Nanobody mutations against an archaeal MoaD/ThiS family protein

The site on this MoaD/ThiS family protein, from a Nitrososphaerales archaeon, poses a mixed chemical problem. Hydrophobic side chains from helices and a strand lie among charged residues and exposed backbone groups, so a binder has to cover the greasy surface while giving the polar groups partners. All structures and binding outcomes here are computational estimates, and none was measured.

Target sequence: MIKVKAYGHLAKALGKAELEIDKSEIKVKDILALITSSDTNKSRFSPLTVLIAINGVEISALNREDTIVKSGDELTLIPITHGG

Starting nanobody: QVQLVESGGGLVQAGGSLRLSCAVSGRTSSIKRTGWFRQAPGKEREFVAGINLVRSIRYVADSAKGRFTISRDNAKNSVYLQMDSLKPEDTALYYCAALKRDPLPLDIKESEVDYWGQGTQVTVSS

Backbone model:
Amino acid sequence: MIKVKAYGHLAKALGKAELEIDKSEIKVKDILALITSSDTNKSRFSPLTVLIAINGVEISALNREDTIVKSGDELTLIPITHGG
Amino acid sequence: QVQLVESGGGLVQAGGSLRLSCAVSGRTSSIKRTGWFRQAPGKEREFVAGINLVRSIRYVADSAKGRFTISRDNAKNSVYLQMDSLKPEDTALYYCAALKRDPLPLDIKESEVDYWGQGTQVTVSS
Repeated sequence: MIKVKAYGHLAKALGKAELEIDKSEIKVKDILALITSSDTNKSRFSPLTVLIAINGVEISALNREDTIVKSGDELTLIPITHGG
Repeated sequence: QVQLVESGGGLVQAGGSLRLSCAVSGRTSSIKRTGWFRQAPGKEREFVAGINLVRSIRYVADSAKGRFTISRDNAKNSVYLQMDSLKPEDTALYYCAALKRDPLPLDIKESEVDYWGQGTQVTVSS
């Protein structure tokens, strides 16, 4: 199982702060597709507006949205404010 | 038409375990989510655990986190709730639930349930 933790308005949008994905491995971009049910919510879970980390390591330091998440990993989704 | 039949309830000591089963029959291909609710005496029915069959996502209520595990046997069209480390406050009538829809948010609301079982009683003594 892959654990997903969402914070702030992301948790409210999902209806739950934590959920589990029953897959041995999956790419970050595919996780984002699984947790959104409509195109109107896709912008809320964009890497431009959401910090995405695997076991505390931000995906920008890995393979970005193509990073593979494995069973036992924890994916964290935190809203970010656009900087000036 | 879908029918849900729960089993596996009973009396158990605090700290013990039970496994509930829900047999799902009828037009099962229309079901997109399944789950368990419970209702303690004098309380509203509350969500316990759910499976989103379309997205392969499982989720549990905070009160059940780390103690309850939901699973499914697709070959038998059955949904299971493994309940460990049971507490007296887990005493309730447990209902299997099924939904034909896959909305956001991902949790199951009582008002969105399309089919209910008749329930199975779980009683946890101290």

Residues are numbered sequentially along each chain, not by an antibody scheme. In the starting model, the nanobody's CDR2 loop ran beside the target's strand and the following loop, around Leu19 to Asp22, while CDR3 lay against the target's Leu14, Gly15 and Ile35 to Ser37. Each mutant was made from the best design so far and compared with it.

The first mutant was Leu106→Ile, in CDR3. The leucine packed against the target's Ile35 and formed a backbone hydrogen bond with its Leu14. Predicted affinity was essentially unchanged, and leucine stayed. Isoleucine rested against Leu14 without the hydrogen bond or the Ile35 contact, so moving the side chain's branch point brought no apparent gain.

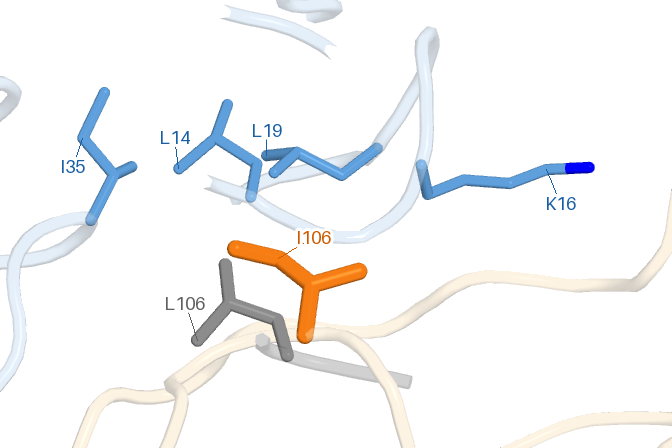
Leu106→Ile with the old side chain in gray, the new one in orange, and target residues Leu14, Lys16, Leu19 and Ile35 in blue. Dashes in these pictures mark polar contacts in a single prediction; the description keeps to bonds found in a majority of the models.

Ser56→Phe changed a CDR2 residue whose only contact was a backbone hydrogen bond with the target's Asp22. Predicted affinity rose, and the mutation was kept. Phenylalanine preserved that bond and also packed on the target's Lys23. A lysine's long hydrocarbon stem can support an aromatic ring, which probably explains the gain.

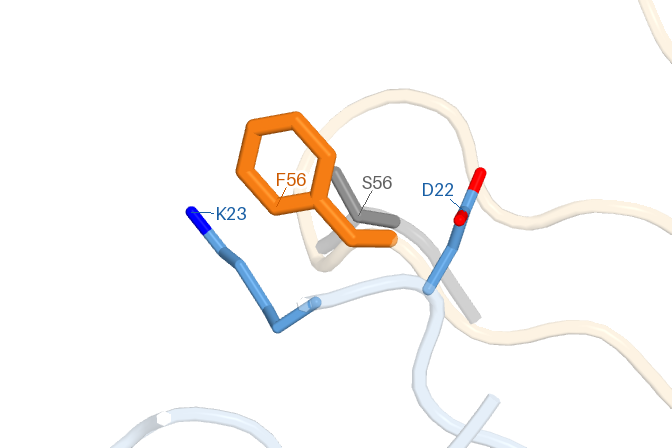
Ser56→Phe beside the target's Asp22 and Lys23.

Next came Arg55→Pro + Leu106→Phe. Arg55, in CDR2, hydrogen-bonded to the backbone of the target's Leu34 and packed on Leu34 and Ser37, while Leu106 touched the target's Leu14 and Leu19. This mutant was far inferior by the score and was dropped. No reliable binding arrangement emerged. Proline cannot donate arginine's hydrogen bonds and restricts the backbone, but the effects of the two mutations could not be separated.

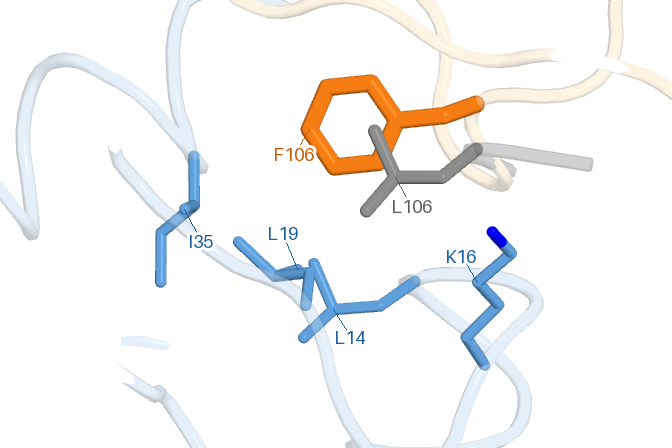
Leu106→Phe with the target's Leu14, Lys16, Leu19 and Ile35.

Ile57→Val shortened a CDR2 side chain that lay against the target's Leu19 and Ile35. Predicted affinity fell sharply, so isoleucine remained. The nanobody could not be placed on the target with confidence. Removing a methyl group may have left this hydrophobic patch underfilled, given the residues then surrounding it.

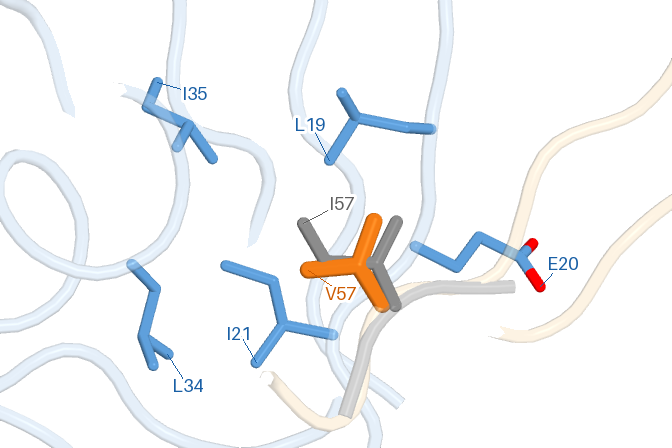
Ile57→Val near the target's Leu19, Ile21, Leu34 and Ile35.

Arg33→Glu reversed the charge of a CDR1 residue that had no consistent contact with the target. The mutant was superior by the score and became the best design so far. Glutamate made no steady contact either. Elsewhere, framework Phe47 came to rest on the target's Lys16, while the binder's Val60 and Asp107 lost contact with that lysine and Leu106 lost some packing. These shifts do not clearly explain the gain, although a less positive binder might suit a site bearing lysines.

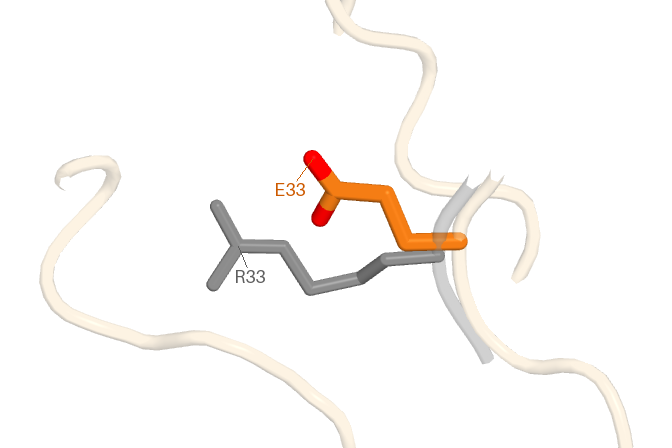
Arg33→Glu, with no target residue near enough to be drawn.

Arg58→Trp replaced a CDR2 residue that packed on the target's Met1, shared a backbone hydrogen bond with Glu20 and formed a salt bridge with Asp22. Predicted affinity fell, and arginine was retained. Tryptophan kept the backbone bond and packed on Met1 and Asp22, but the salt bridge was gone, and the binder's Tyr59 lost its contact with the target's Leu19. A neutral ring was probably a poor substitute for a positive charge beside these acidic residues.

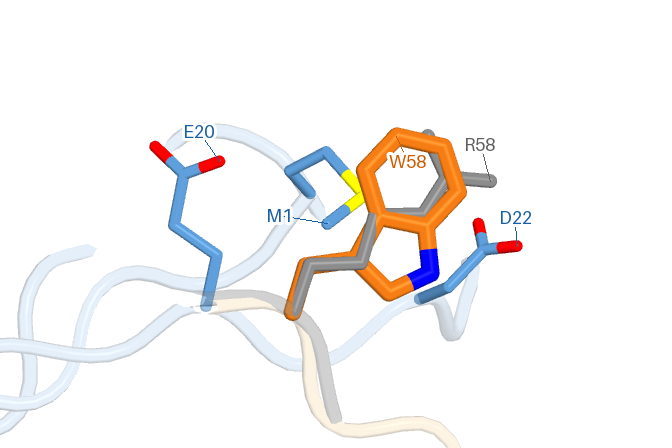
Arg58→Trp with the target's Met1, Glu20 and Asp22.

Ile57→Val + Leu106→Phe combined two mutations seen earlier. Ile57 touched the target's Leu19 and Ile35, and Leu106 touched Leu19 while bonding to the backbone of Leu14. Together they raised predicted affinity, and both were carried forward. Valine now contacted only Leu19, whereas phenylalanine reached Leu19 and Ile35 and kept the backbone bond. The binder's Pro105 also packed on the target's Gly15. Since valine had fared so badly alongside Leu106, the larger ring probably filled space that valine left open, with CDR2 and CDR3 sharing one hydrophobic patch.

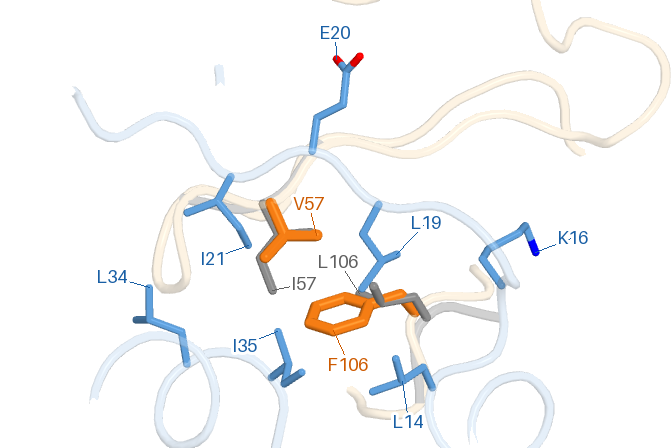
Ile57→Val + Leu106→Phe around the target's Leu14, Leu19, Leu34 and Ile35.

Arg55→Trp + Arg58→Leu exchanged both CDR2 arginines for hydrophobic residues. Arg55 hydrogen-bonded to the backbone of the target's Leu34 and Thr36, and Arg58 engaged its Met1, Glu20 and Asp22. A large fall in predicted affinity ruled the pair out. The model gave no dependable pose. Neither replacement could reproduce arginine's charged, multi-pronged bonding, though how much each contributed is unknown.

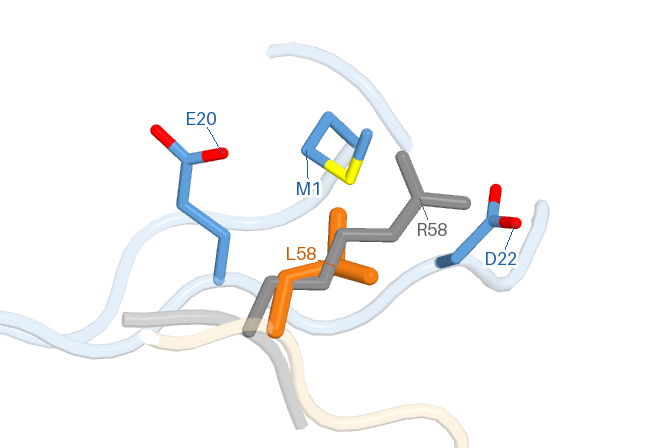
Arg58→Leu with the target's Met1, Glu20 and Asp22.

In Phe56→Leu + Phe106→Pro, the mutated rings were the one resting on the target's Lys23 and the one covering its Leu19 and Ile35. By the score this mutant was far inferior, and both phenylalanines stayed. Leu56 kept only the backbone bond to Asp22. Pro106 touched Ile35 and accepted a hydrogen bond from the target's Lys16, but lost Leu19 and the backbone bond to Leu14, consistent with proline's lack of an amide hydrogen. The binder's Arg55 also lost its hydrogen bonds. A new salt bridge from its Arg58 to the target's Glu20 evidently did not offset these combined losses.

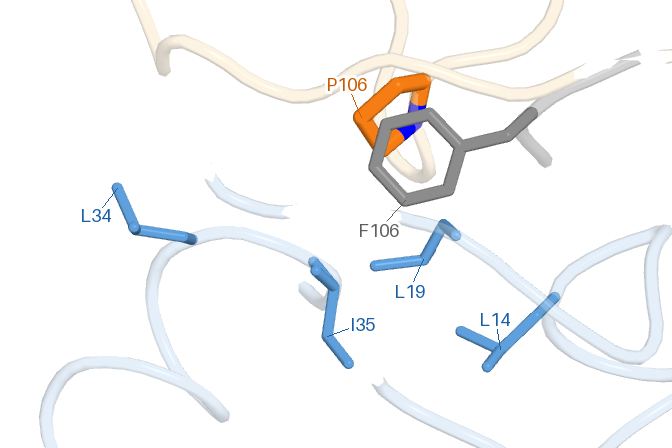
Phe106→Pro near the target's Leu14, Leu19, Leu34 and Ile35.

Phe56→Lys put a charged side chain in place of the ring that packed on the target's Lys23. Predicted affinity dropped, and the mutation was not adopted. The backbone bond to the target's Asp22 survived, but the packing disappeared and the new lysine sat close to Lys23. Lost contact and repulsion between like charges could both have contributed.

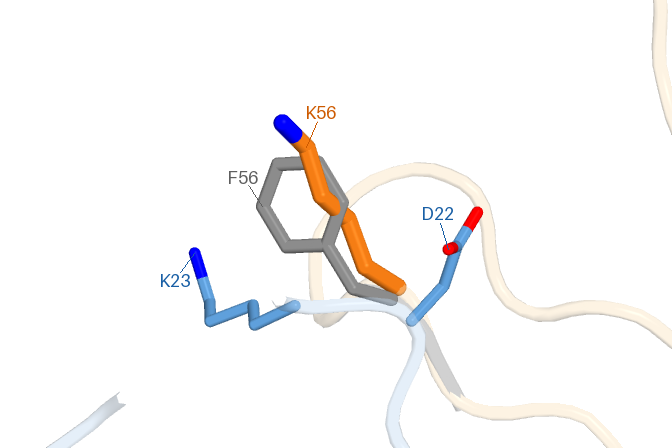
Phe56→Lys beside the target's Asp22 and Lys23.

Pro103→Ile altered a CDR3 residue with no steady target contact. Predicted affinity rose, making this the best design so far. Isoleucine did not engage the target either, but the backbone of the binder's Phe106 gained a hydrogen bond to the target's Lys16, while Pro105 lost its contact with Gly15. Removing the proline's constraint may have let the loop settle differently, so any benefit was probably indirect.

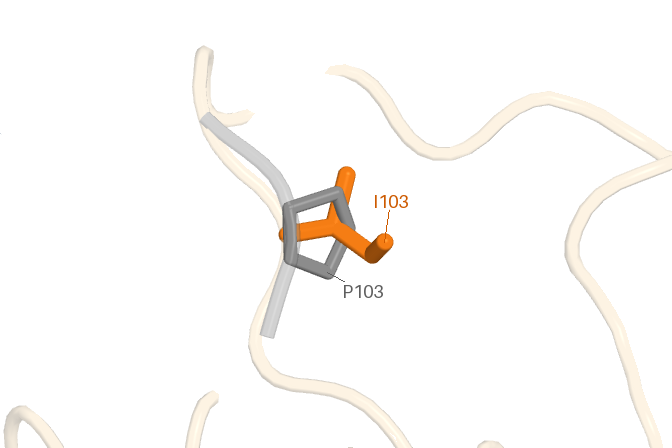
Pro103→Ile, with no target residue within drawing range.

Val57→Ile + Phe106→Lys changed both residues that packed on the target's Leu19. Phe106 also covered Ile35 and made backbone hydrogen bonds with Leu14 and Lys16. The result was a steep fall in predicted affinity, and neither mutation was kept. Isoleucine reached Ile35 again, but lysine touched only the target's Gly15 and made neither hydrogen bond. The binder's Pro105 shifted from Leu14 to Leu19. A charged side chain seems poorly suited to this greasy patch, although lysine was not tested alone.

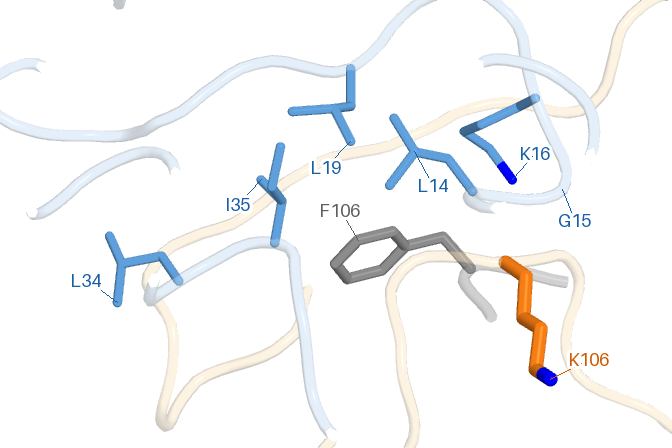
Phe106→Lys with the target's Leu14, Gly15, Lys16, Leu19 and Ile35.

Tyr59→Trp + Pro105→Arg involved both loops. Tyr59, in CDR2, packed on the target's Lys16 and Leu19, and Pro105, in CDR3, on its Leu14. The mutant proved far inferior by the score and was set aside. Tryptophan kept only the Lys16 contact, and arginine merely grazed the target's Leu14 and Asp39. Lys16 traded its bonds with the binder's Phe106 and Asp107 for bonds with framework Val60 and Asp62, and Phe106 came off the target's Ile35. Either bulky replacement could have disturbed the fit.

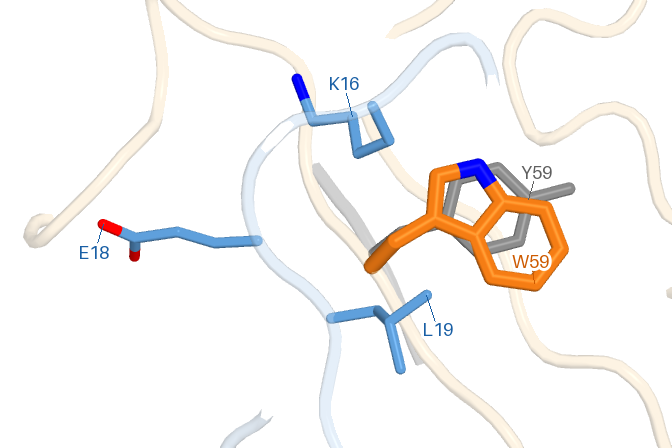
Tyr59→Trp near the target's Lys16, Glu18 and Leu19.

Tyr59→Met, made singly, exchanged the ring lying on the target's Lys16 and Leu19 for a flexible chain. Predicted affinity fell a long way, and tyrosine stayed. Methionine touched the same residues, yet Lys16 lost its hydrogen bond to the binder's Phe106 and its salt bridge with Asp107. Those bonds had also vanished in the tryptophan-containing mutant, suggesting that tyrosine's particular shape helped position the lysine for CDR3.

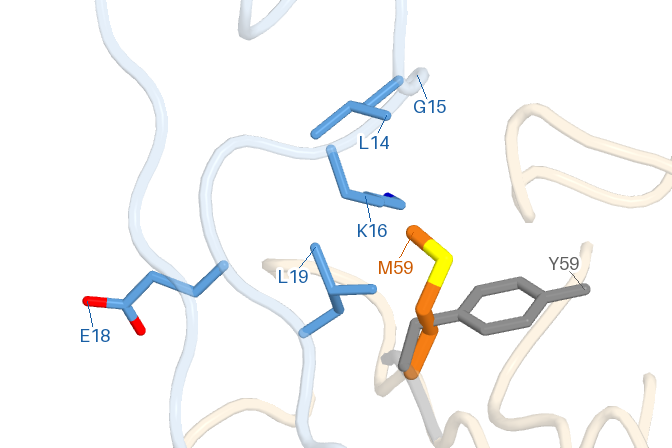
Tyr59→Met with the target's Leu14, Lys16, Glu18 and Leu19.

Pro105→Thr replaced the proline packed against the target's Leu14. This mutant was much inferior by the score and was discarded. Threonine made only glancing contact with the target's Ala13 and Leu14, and the binder's Phe106 lost its bond to Lys16. The binder's Arg55 moved from the target's Thr36 to Ser37, and Leu104 also came off Thr36. Proline probably supplied both a compact nonpolar surface and a useful bend in the loop.

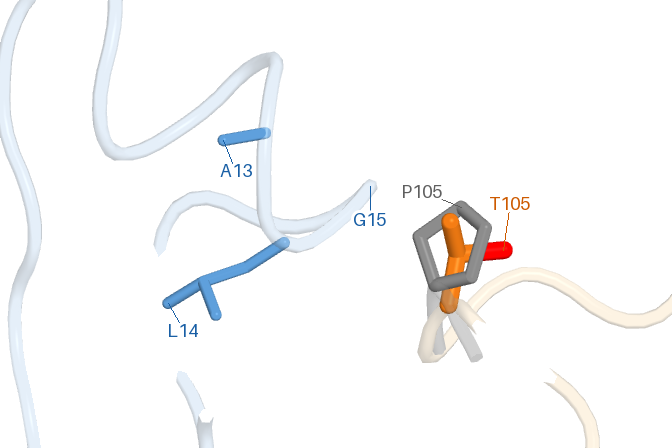
Pro105→Thr beside the target's Ala13, Leu14 and Gly15.

Phe56→Lys was then tried on the design carrying Ile103, where the ring packed on the target's Asp22 and Lys23. Once more predicted affinity fell, and phenylalanine was retained. Lysine kept just the backbone bond to Asp22. No close approach of like charges appeared this time, so lost ring packing is the explanation that better fits both attempts.

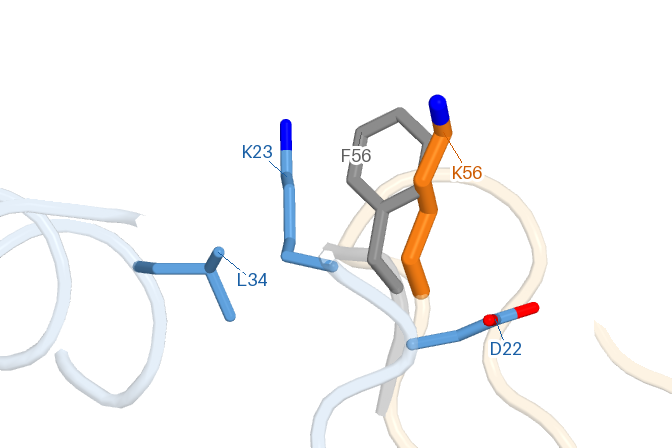
Phe56→Lys with the target's Asp22, Lys23 and Leu34.

Pro105→Ser placed a small polar residue where proline met the target's Leu14. Predicted affinity fell steeply, leaving proline in place. Serine only brushed the target's Leu14, Gly15 and Lys16, and the neighboring Phe106 lost its backbone bonds to both Leu14 and Lys16. As with threonine, the damage spread to the next residue, supporting the idea that proline held the loop in shape.

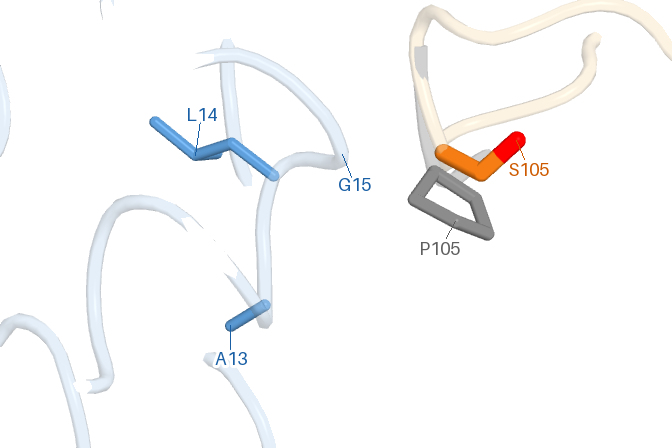
Pro105→Ser beside the target's Ala13, Leu14 and Gly15.

Phe106→Leu restored the starting residue in place of the ring that covered the target's Leu19 and Ile35. The reversion was far inferior by the score and was not kept. Leucine retained the backbone bond to the target's Leu14 but lost the bond to Lys16 and the packing on Leu19 and Ile35. This recreated the earlier pairing of Val57 with Leu106, which again seemed too small for the patch.

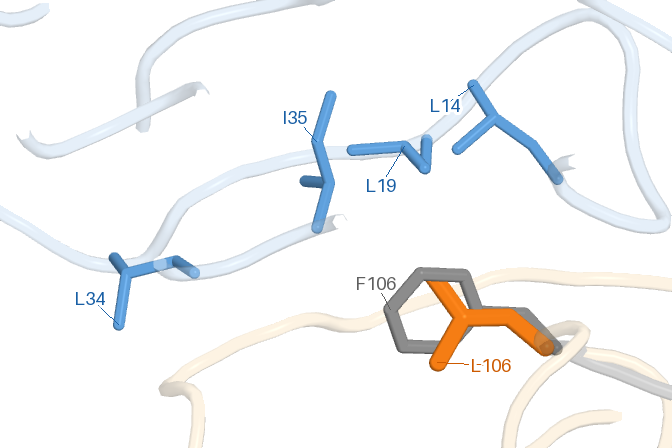
Phe106→Leu near the target's Leu14, Leu19, Leu34 and Ile35.

The best design overall carried Arg33→Glu + Ser56→Phe + Ile57→Val + Pro103→Ile + Leu106→Phe. Its predicted affinity was far above that of the starting nanobody, and its interface was modelled with confidence.

Final nanobody: QVQLVESGGGLVQAGGSLRLSCAVSGRTSSIKETGWFRQAPGKEREFVAGINLVRFVRYVADSAKGRFTISRDNAKNSVYLQMDSLKPEDTALYYCAALKRDILPFDIKESEVDYWGQGTQVTVSS

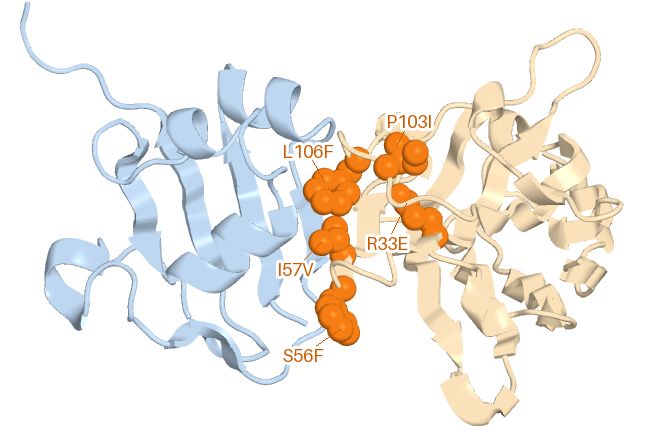
The final complex, with the target in pale blue, the binder in pale orange and the side chains that differ from the start as orange spheres.

For this target, the predictions favored a well-filled hydrophobic patch at Leu19 and Ile35, covered by the binder's Phe106 together with Val57. These positions are best chosen as a pair, because valine fared well only when the ring was present. Beside them, the models preferred proline at binder position 105, against the target's Leu14, and tyrosine at 59, against its Lys16 and Leu19. Both appeared to support the bonds that the binder's Phe106 and Asp107 made with the target.

Around that patch, the predictions favored an aromatic ring at binder position 56 against the target's Lys23, and arginine at 58 for the salt bridge with Asp22, with both positions pairing through their backbones. Arg55 also looked worth keeping for its bonds to the backbone of the target's Leu34 and Thr36, though it was only ever mutated with another residue. Glu33 and Ile103 were favored without steadily touching the target. The changes to avoid, by these predictions, were polar replacements for Pro105, lysine at 56, methionine at 59, hydrophobic replacements for the CDR2 arginines, and leucine at 106 beside Val57.